# A nanobody against a Tle cognate immunity protein

A phenylalanine sits among charged side chains on a helical stretch of the target, the Tle cognate immunity protein 4 C-terminal domain-containing protein from Alphaproteobacteria. The binder is a nanobody of 115 residues.

Target sequence, possibly one domain of the protein: MSYWTKLIIDDVNLSLTHLEPFSFECLARDGAAPAAISVRFNDHCFTKALDPEQHSPEDLIRPSYAARTERRVFCRIRYELSFRLPDIIRTLGSKRIASTREGNLVRLELDNGETYAVFFTLRRKGRDHADLFVVSAYPLAPGKKPADTGDMKFDLALAKILRGEKAKFPPRR

Starting binder: QVQLVESGGALVQPGGSLRLSCAASGFTVSSYVMRWYRQAPGKEREWVAGMVPGGGYTSYEDSVKGRFTISRDDARNTVYLQMNSLKPEDTAVYYCNVFLLRDYWGQGTQVTVSS

Computed backbone of the complex, before any changes:
């Protein structure tokens, strides 16, 4: 059974296969063995909030079978960028992440000077198992960046979560 | 002007192989997500494979994983779809696609896999 419902936009069945849940292994800092990380994506990775000035109720989509209360419409720009997400997530073990009010943040610089911002949560699921939920992903204008409270390497954040600690970053000034 | 021209479609026997080409002009294939779609008669056009800029990640529809490979030749500004272990269910018109503020499609190339 597919995680996503069929997405038909302008008579084209657009694939969401790249956003199917997956798992990968990552060695936490000072860990004896790799931890499994189960990854899921929010539909915010390819939708935006309904804007009554631009959209009608007929534009609403429900891309998964899970119930939700938010009113969302398809966002082609976010969808196009979302194809980068599996690689960004699978390579987190080598990256630094930041803490923001919207969650942990990893960034990718785009050729047009925009920054692709990827917000995610990380939660302990078991002794050597964490859940990673990609809450949203979208481009930021050149020079714009989210306020953050600092950064750390992902493997350290993972180690903290697996120990039952919060991966809370030191406050910035 | 953006153009996509598919070629390489043919009649093949089940189990056979075929390589499709998508010659692109008006943009650089390595800078955009490049995709193959296919459409069987009376069916919706469906995604088959995609390749991100820089070539770091490729993705495939479940029914073609392990059989089809998307690739790119930057010097020729051309995208390929290598199709192996072809089945009658793969019979369709195959389209190359890019999105640059709107979707661009080629004219398509017919692949027929006889049972």
């Amino acid at each position: 059974m597919s995680y996503w419902t069929k997405l038909i936009i302008d008579d084209v069945n657009l694939s969401l296969t790249h956003l199917e849940p997956f798992s990968f292994e990552c060695l936490a800092r000072d860990g004896a063995a790799p931890a499994a990380i189960s990854v899921r994506f929010n539909d915010h990775c390819f939708t935006k909030a309904l804007d009554p000035e631009q959209h009608s109720p007929e534009d609403l989509i429900r891309p998964s079978y899970a119930a939700r209360t938010e009113r969302r419409v398809f966002c082609r720009i976010r969808y196009e960028l979302s194809f980068r997400l599996p690689d960004i997530i699978r390579t987190l073990g080598s990256k630094r992440i930041a803490s923001t009010r919207e969650g942990n943040l990893v960034r990718l610089e785009l050729d047009n000077g925009e920054t692709y911002a990827v917000f995610f949560t990380l939660r302990r699921k078991g002794r050597d198992h964490a859940d990673l939920f990609v809450v949203s992903a979208y481009p930021l204008a050149p020079g714009k960046k989210p306020a953050d409270t600092g950064d750390m390497k992902f493997d350290l954040a993972l180690a903290k979560i697996l120990r039952g600690e919060k991966a809370k970053f030191p406050p910035r000034r | 002007q953006v153009q996509l021209v598919e070629s390489g479609g043919a009649l093949v026997q089940p189990g056979g192989s075929l390589r499709l080409s998508c010659a692109a002009s008006g943009f650089t294939v390595s800078s955009y997500v490049m995709r193959w779609y296919r459409q069987a008669p009376g069916k919706e056009r469906e995604w088959v494979a995609g390749m991100v800029p820089g070539g770091g990640y490729t993705s495939y529809e479940d029914s073609v994983k392990g059989r089809f490979t998307i690739s790119r030749d930057d010097a020729r500004n051309t995208v390929y779809l290598q199709m192996n272990s072809l089945k009658p269910e793969d019979t369709a018109v195959y389209y190359c696609n890019v999105f640059l503020l709107r979707d661009y499609w080629g004219q398509g190339t017919q692949v027929t896999v006889s049972s």

All structures and effects here are predictions from a structural model, plausible but never checked by measurement. Numbering runs sequentially along each chain, not by an antibody scheme. Each step changes the binder and is compared with the parent sequence, meaning the best design so far. The starting binder has no reliable placement on the target.

## The binder's CDR2 and CDR3 loops

Step 1 combines P53L in CDR2 with D103L in CDR3. Computed against the parent sequence, the outcome is negative for binding. Leucines replace a rigid proline and a charged aspartate, making both loops more hydrophobic. Neither version docks convincingly, so no contact explains the loss, and the changes are dropped.

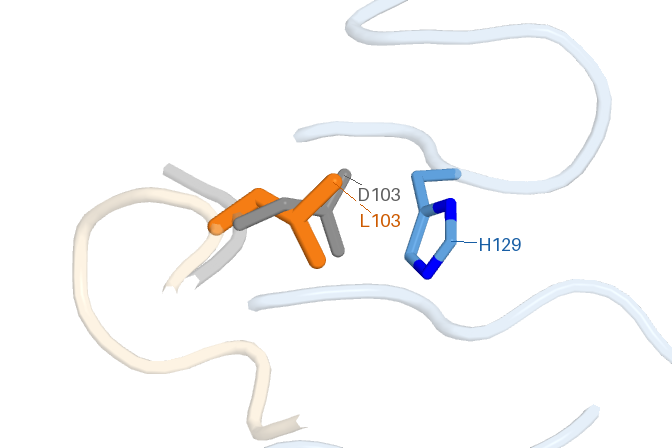
D103L near target H129, with the old binder laid onto the new pose, the old side chain in gray, the new one in orange and the target in blue. The close-ups each come from a single predicted structure, whose polar contacts are dashed; the text counts only contacts that most of the models share.

Step 2 is D103Y alone. With this change, the predicted affinity for the target falls. A small acid in CDR3 becomes a large aromatic residue, and the binder's placement stays uncertain. The aspartate may be useful, and it stays.

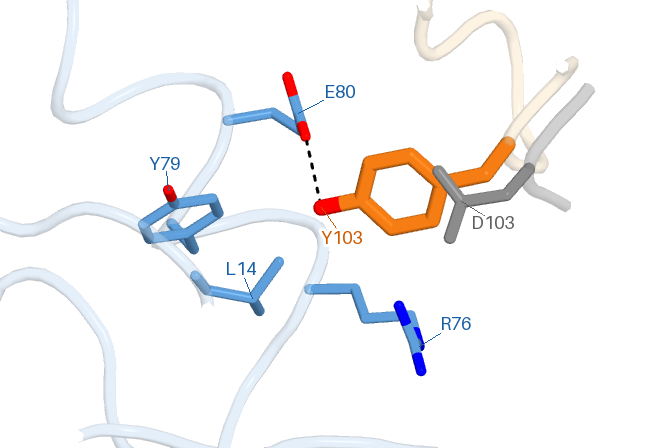
D103Y beside target L14, R76, Y79 and E80.

Step 3 pairs G56H in CDR2 with F99K in CDR3. The modelled outcome, with the parent sequence as the point of comparison, is a loss. One change removes a flexible glycine, and the other trades a ring for a positive charge. Without a dependable pose, the cause remains open. The starting binder is still the parent sequence.

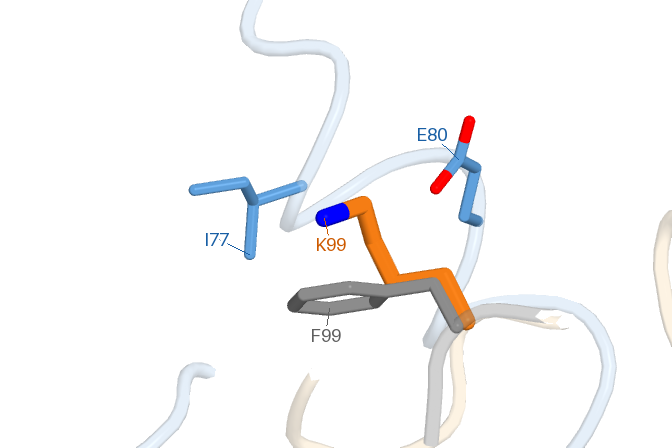
F99K near target I77 and E80, with the old binder laid onto the new pose.

## The target helix from E80 to D87

Step 4 makes R35H in CDR1 and Y57L in CDR2. When these are introduced, the predicted complex is far tighter. The binder now takes a well-defined position. Its H35 hydrogen-bonds to target E80 and rests against E80 and F83, while its L57 lies against target D87.

A compact histidine can offer a polar group to the acid and a flat surface to the phenylalanine, perhaps in a space too short for arginine. The changes arrive together, so neither gets sole credit. Both enter the parent sequence.

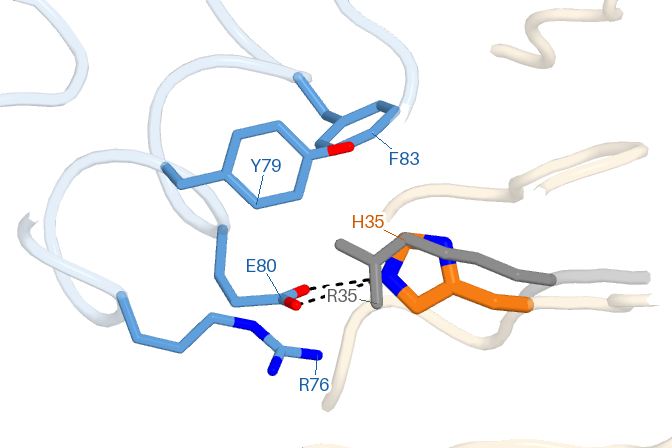
R35H among target R76, Y79, E80 and F83.

Step 5 is P53T. What it does, basically, is reduce predicted binding. Binder P53 rests against target R84, whereas threonine makes a hydrogen bond to that arginine. The bond must compete with water, and it may not repay the loss of proline's packing and its restraint on the loop. P53 stays.

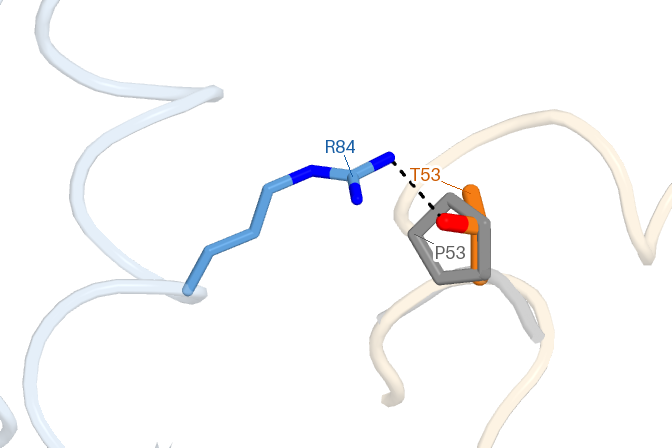
P53T next to target R84.

## Around target R76 and E80

Step 6 is F99H. Following this change, the modelled complex is much less stable. Binder F99 lies against target R76 and E80, and histidine touches the same residues, so the contacts alone do not explain the drop. Possibly the larger, less polar phenyl ring better covers the carbon stems of these charged side chains. The change is discarded.

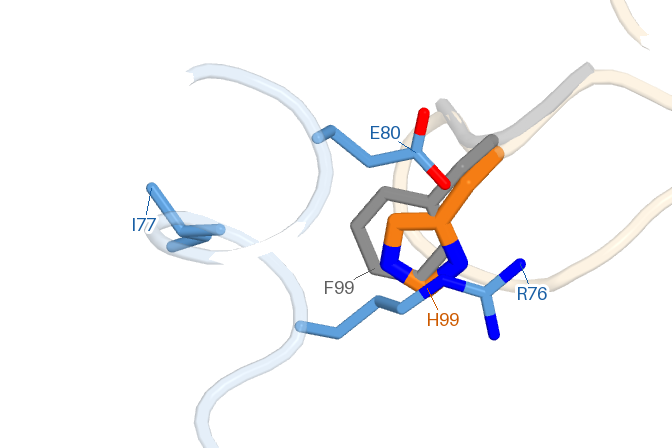
F99H with target R76, I77 and E80.

Step 7 combines L57K and D103Y. Computed against the parent sequence, the outcome is strongly negative for binding. In the parent sequence, L57 contacts target D87 and D103 forms a salt bridge with target R76. The variant cannot be placed reliably, even though lysine could in principle pair with D87. Loss of the salt bridge is a plausible cause, in keeping with step 2, but L57K may contribute. Neither is kept.

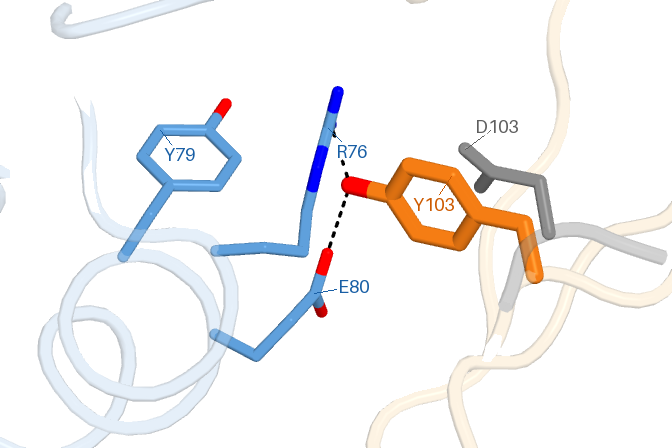
D103Y with target R76, Y79 and E80.

Step 8 makes S31D and H35R, both in CDR1. With these, the expected affinity falls sharply. Binder S31 only grazes target D111, while H35 bonds to target E80 and packs against E80 and F83. The variant has no settled pose.

Arginine returns to position 35 with L57 still present, which hints that histidine matters in step 4. However, an aspartate near target D111 could also be repelled, so the test is not clean. The parent sequence stands.

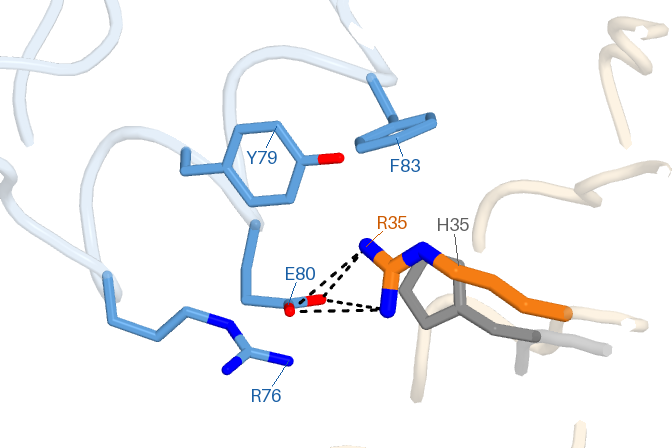
H35R among target R76, Y79, E80 and F83.

Step 9 pairs F99D with D103E in CDR3. Relative to the parent sequence, the predicted outcome is a large loss. The docking becomes uncertain, leaving no clear replacement for the packing of binder F99 or the salt bridge from D103 to target R76. Glutamate preserves the charge at 103 but lengthens its reach, while aspartate at 99 removes the ring and may repel target E80. Both are dropped.

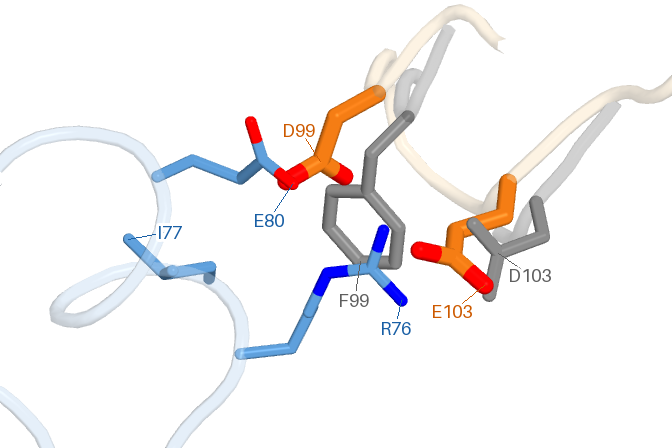
F99D and D103E near target R76, I77 and E80, with the variant laid onto the earlier design's pose.

Step 10 makes N97I and F99E. When they are introduced, the modelled complex is far weaker. Binder N97 only brushes target R76, whereas F99 lies against both R76 and E80. The variant finds no dependable position. An acid beside target E80 is again a suspect, although the branched isoleucine could also disturb the base of CDR3. Neither change carries forward.

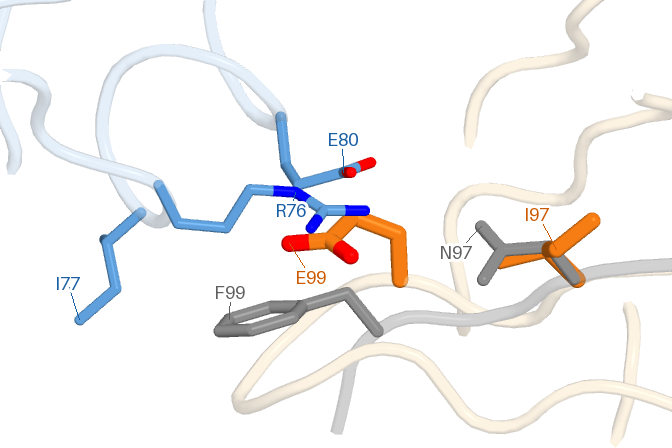
F99E and N97I near target R76, I77 and E80, with the variant laid onto the earlier design's pose.

## CDR2 at target F83 and H18, with CDR3 alongside

Step 11 combines V52I and F99L. What the pair does is greatly reduce computed binding. In the parent sequence, V52 sits against target F83 and F99 against target R76 and E80. Both replacements are hydrophobic, yet the pose is no longer reliable. This suggests that shape matters at one or both positions: isoleucine adds bulk, and leucine lacks a flat face. Both are set aside.

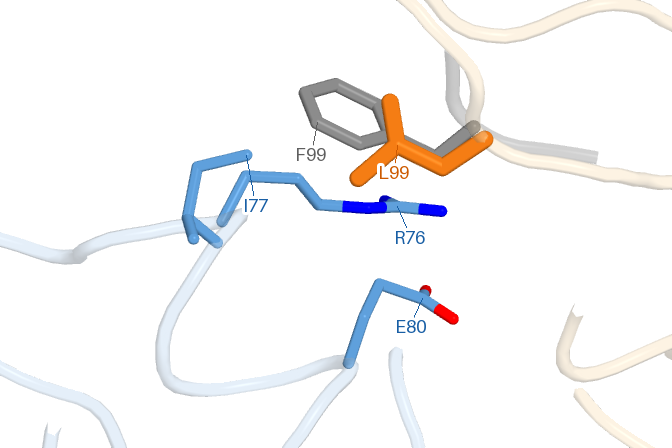
F99L with target R76, I77 and E80.

Step 12 makes S59W and F99R. Following these changes, the predicted complex is much less stable. Binder S59 just reaches target H18 and F83, and tryptophan may be too large for that gap. Arginine at 99 could pair with target E80, but it would also sit beside the like-charged R76. The variant has no trustworthy pose to settle the question and is dropped.

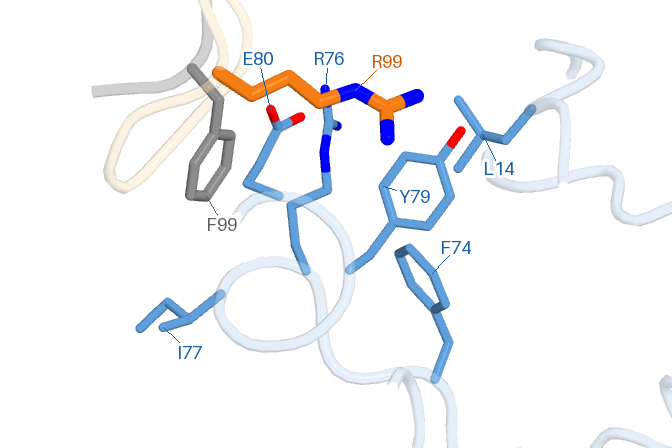
F99R near target L14, F74, R76, I77, Y79 and E80, with the variant laid onto the earlier design's pose.

Step 13 pairs V52W with F99D. Computed against the parent sequence, the outcome is heavily negative for binding. The small valine touching target F83 becomes the largest side chain, and the ring against target R76 and E80 becomes an acid. Crowding and charge repulsion are both plausible, but the placement is too uncertain to show either. The parent sequence is unchanged.

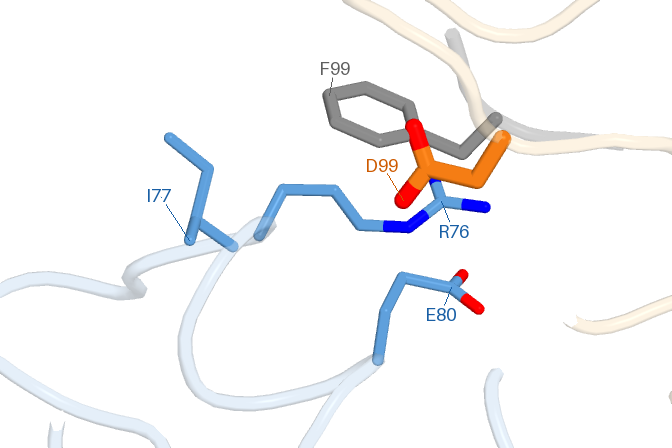
F99D near target R76, I77 and E80, with the variant laid onto the earlier design's pose.

Step 14 makes S59T and F99Y. With these, the predicted affinity rises. Binder T59 packs against target H18, which serine only skims, probably thanks to its extra methyl group. Y99 keeps the contacts of phenylalanine with target R76 and E80, preserving the six-membered ring while adding a hydroxyl. Either change could supply the gain, and both join the parent sequence.

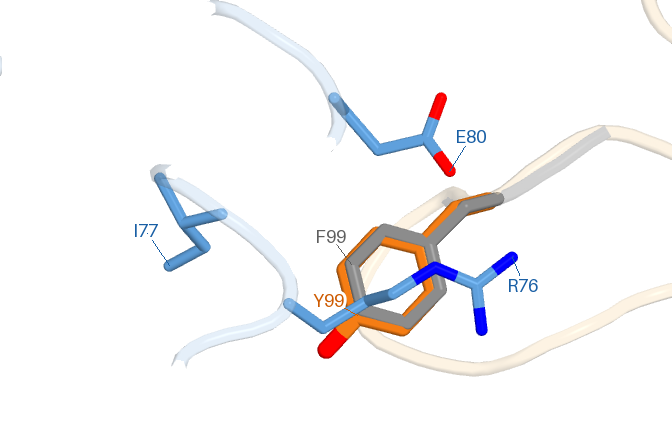
F99Y with target R76, I77 and E80.

## The loops around target E80, F83 and R84

Step 15 is V33N in CDR1. The modelled outcome, compared with the parent sequence, is a gain. Valine makes only glancing contact with target E80 and F83, whereas asparagine hydrogen-bonds to both the backbone and the side chain of E80. Binder H35 stops packing against E80 but keeps its hydrogen bond. The amide appears to suit this polar spot well enough to outweigh that cost, and N33 is carried forward.

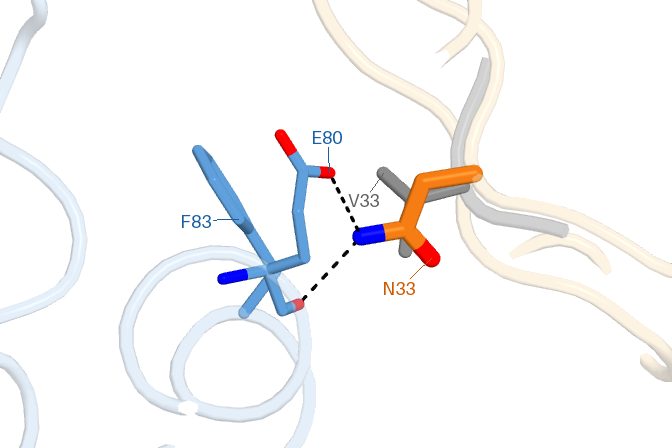
V33N beside target E80 and F83.

Step 16 combines N33G and L57N. When they are introduced, the computed complex is weaker. Glycine gives up the hydrogen bonds to target E80 and scarcely reaches it. Binder L57 by now only brushes target F83 and D87, while N57 bonds to D87 and packs against it. Binder H35 also regains its packing against E80. These additions apparently fail to make up for losing N33, and neither change is kept.

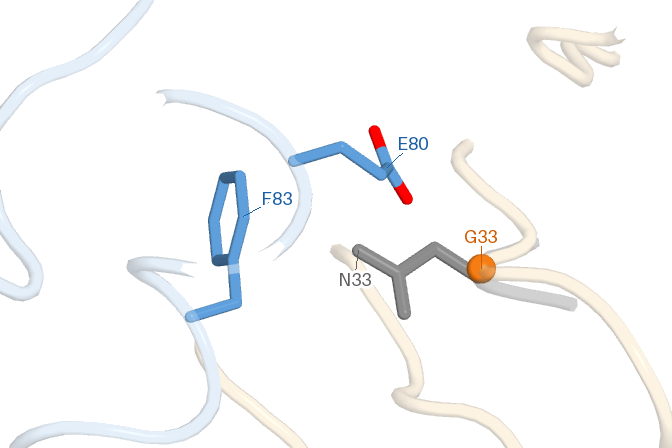
N33G beside target E80 and F83.

Step 17 makes L57H and Y99Q. Their net effect is to cut predicted binding sharply. Binder H57 stays peripheral, grazing target P86 as well as F83 and D87. Q99 still meets target R76 and E80, and binder E44 gains contact with target I8, so the contacts offer little explanation. Loss of the ring at 99 would fit the earlier steps, though it is not isolated here. The parent sequence stays.

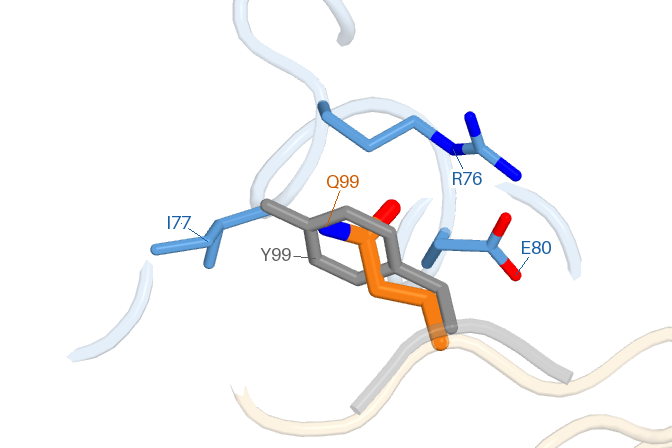
Y99Q with target R76, I77 and E80.

Step 18 pairs V52F and P53Q in CDR2. Following these changes, the modelled complex is far less stable. Binder F52 keeps valine's contact with target F83 and extends to R84, and binder E44 again picks up target I8. Q53, however, loses proline's packing against target R84 and only skims R84 and D111. A bulkier, less restrained loop may fit poorly despite the added contacts. Both changes are discarded.

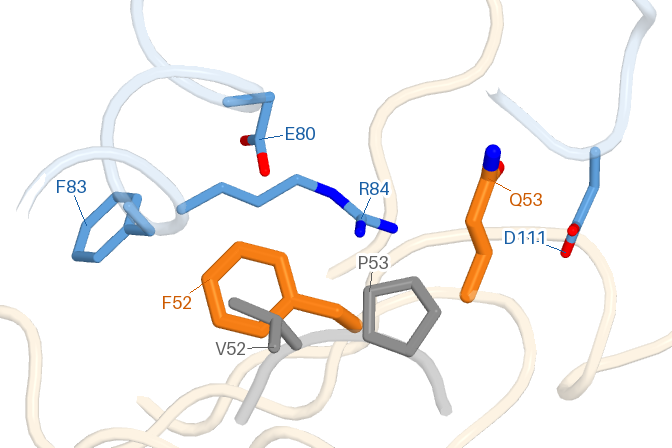
V52F and P53Q with target E80, F83, R84 and D111.

## The whole interface

The best design is the one from step 15, carrying V33N, R35H, Y57L, S59T and F99Y. It is predicted to bind far better than the starting binder, and its interface is modelled with confidence.

Final binder: QVQLVESGGALVQPGGSLRLSCAASGFTVSSYNMHWYRQAPGKEREWVAGMVPGGGLTTYEDSVKGRFTISRDDARNTVYLQMNSLKPEDTAVYYCNVYLLRDYWGQGTQVTVSS

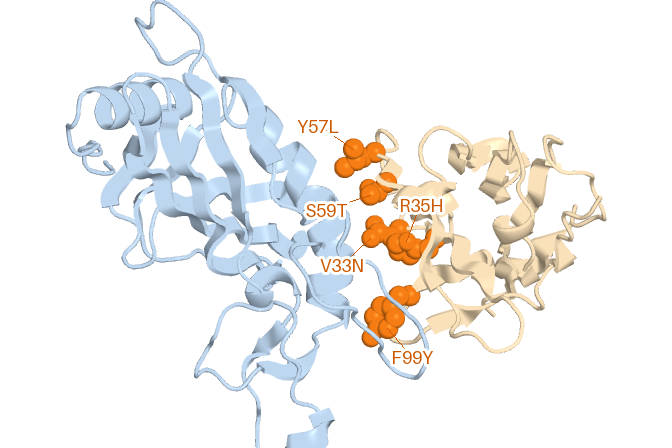
The final complex, with the target in pale blue, the binder in pale orange and the side chains that differ from the start as orange spheres.

The predictions favor a binder that surrounds target E80 with compact hydrogen-bonding side chains, asparagine at 33 and histidine at 35. At binder position 99 they favor phenylalanine or tyrosine against target R76 and E80, and at 103 an aspartate that pairs with R76.

In CDR2 they favor modest side chains that pack closely: V52 against target F83, P53 against R84 and T59 against H18. The preference at binder position 57 is unresolved, since it never changes alone. The framework holds the target's N-terminal loop, with binder Y37 against V12 and L14, W105 against V12, and W47 against S15 and the helical F83. Binder R45 and W47 also make backbone hydrogen bonds to target N13, though none of these framework positions is varied.

The predictions disfavor histidine at binder position 99, threonine at 53 and tyrosine at 103, each tested singly. With less certainty, because the evidence comes from paired changes, they also argue against charged or other non-aromatic residues at 99, arginine at 35, glycine at 33, anything bulkier than valine at 52, and tryptophan at 59.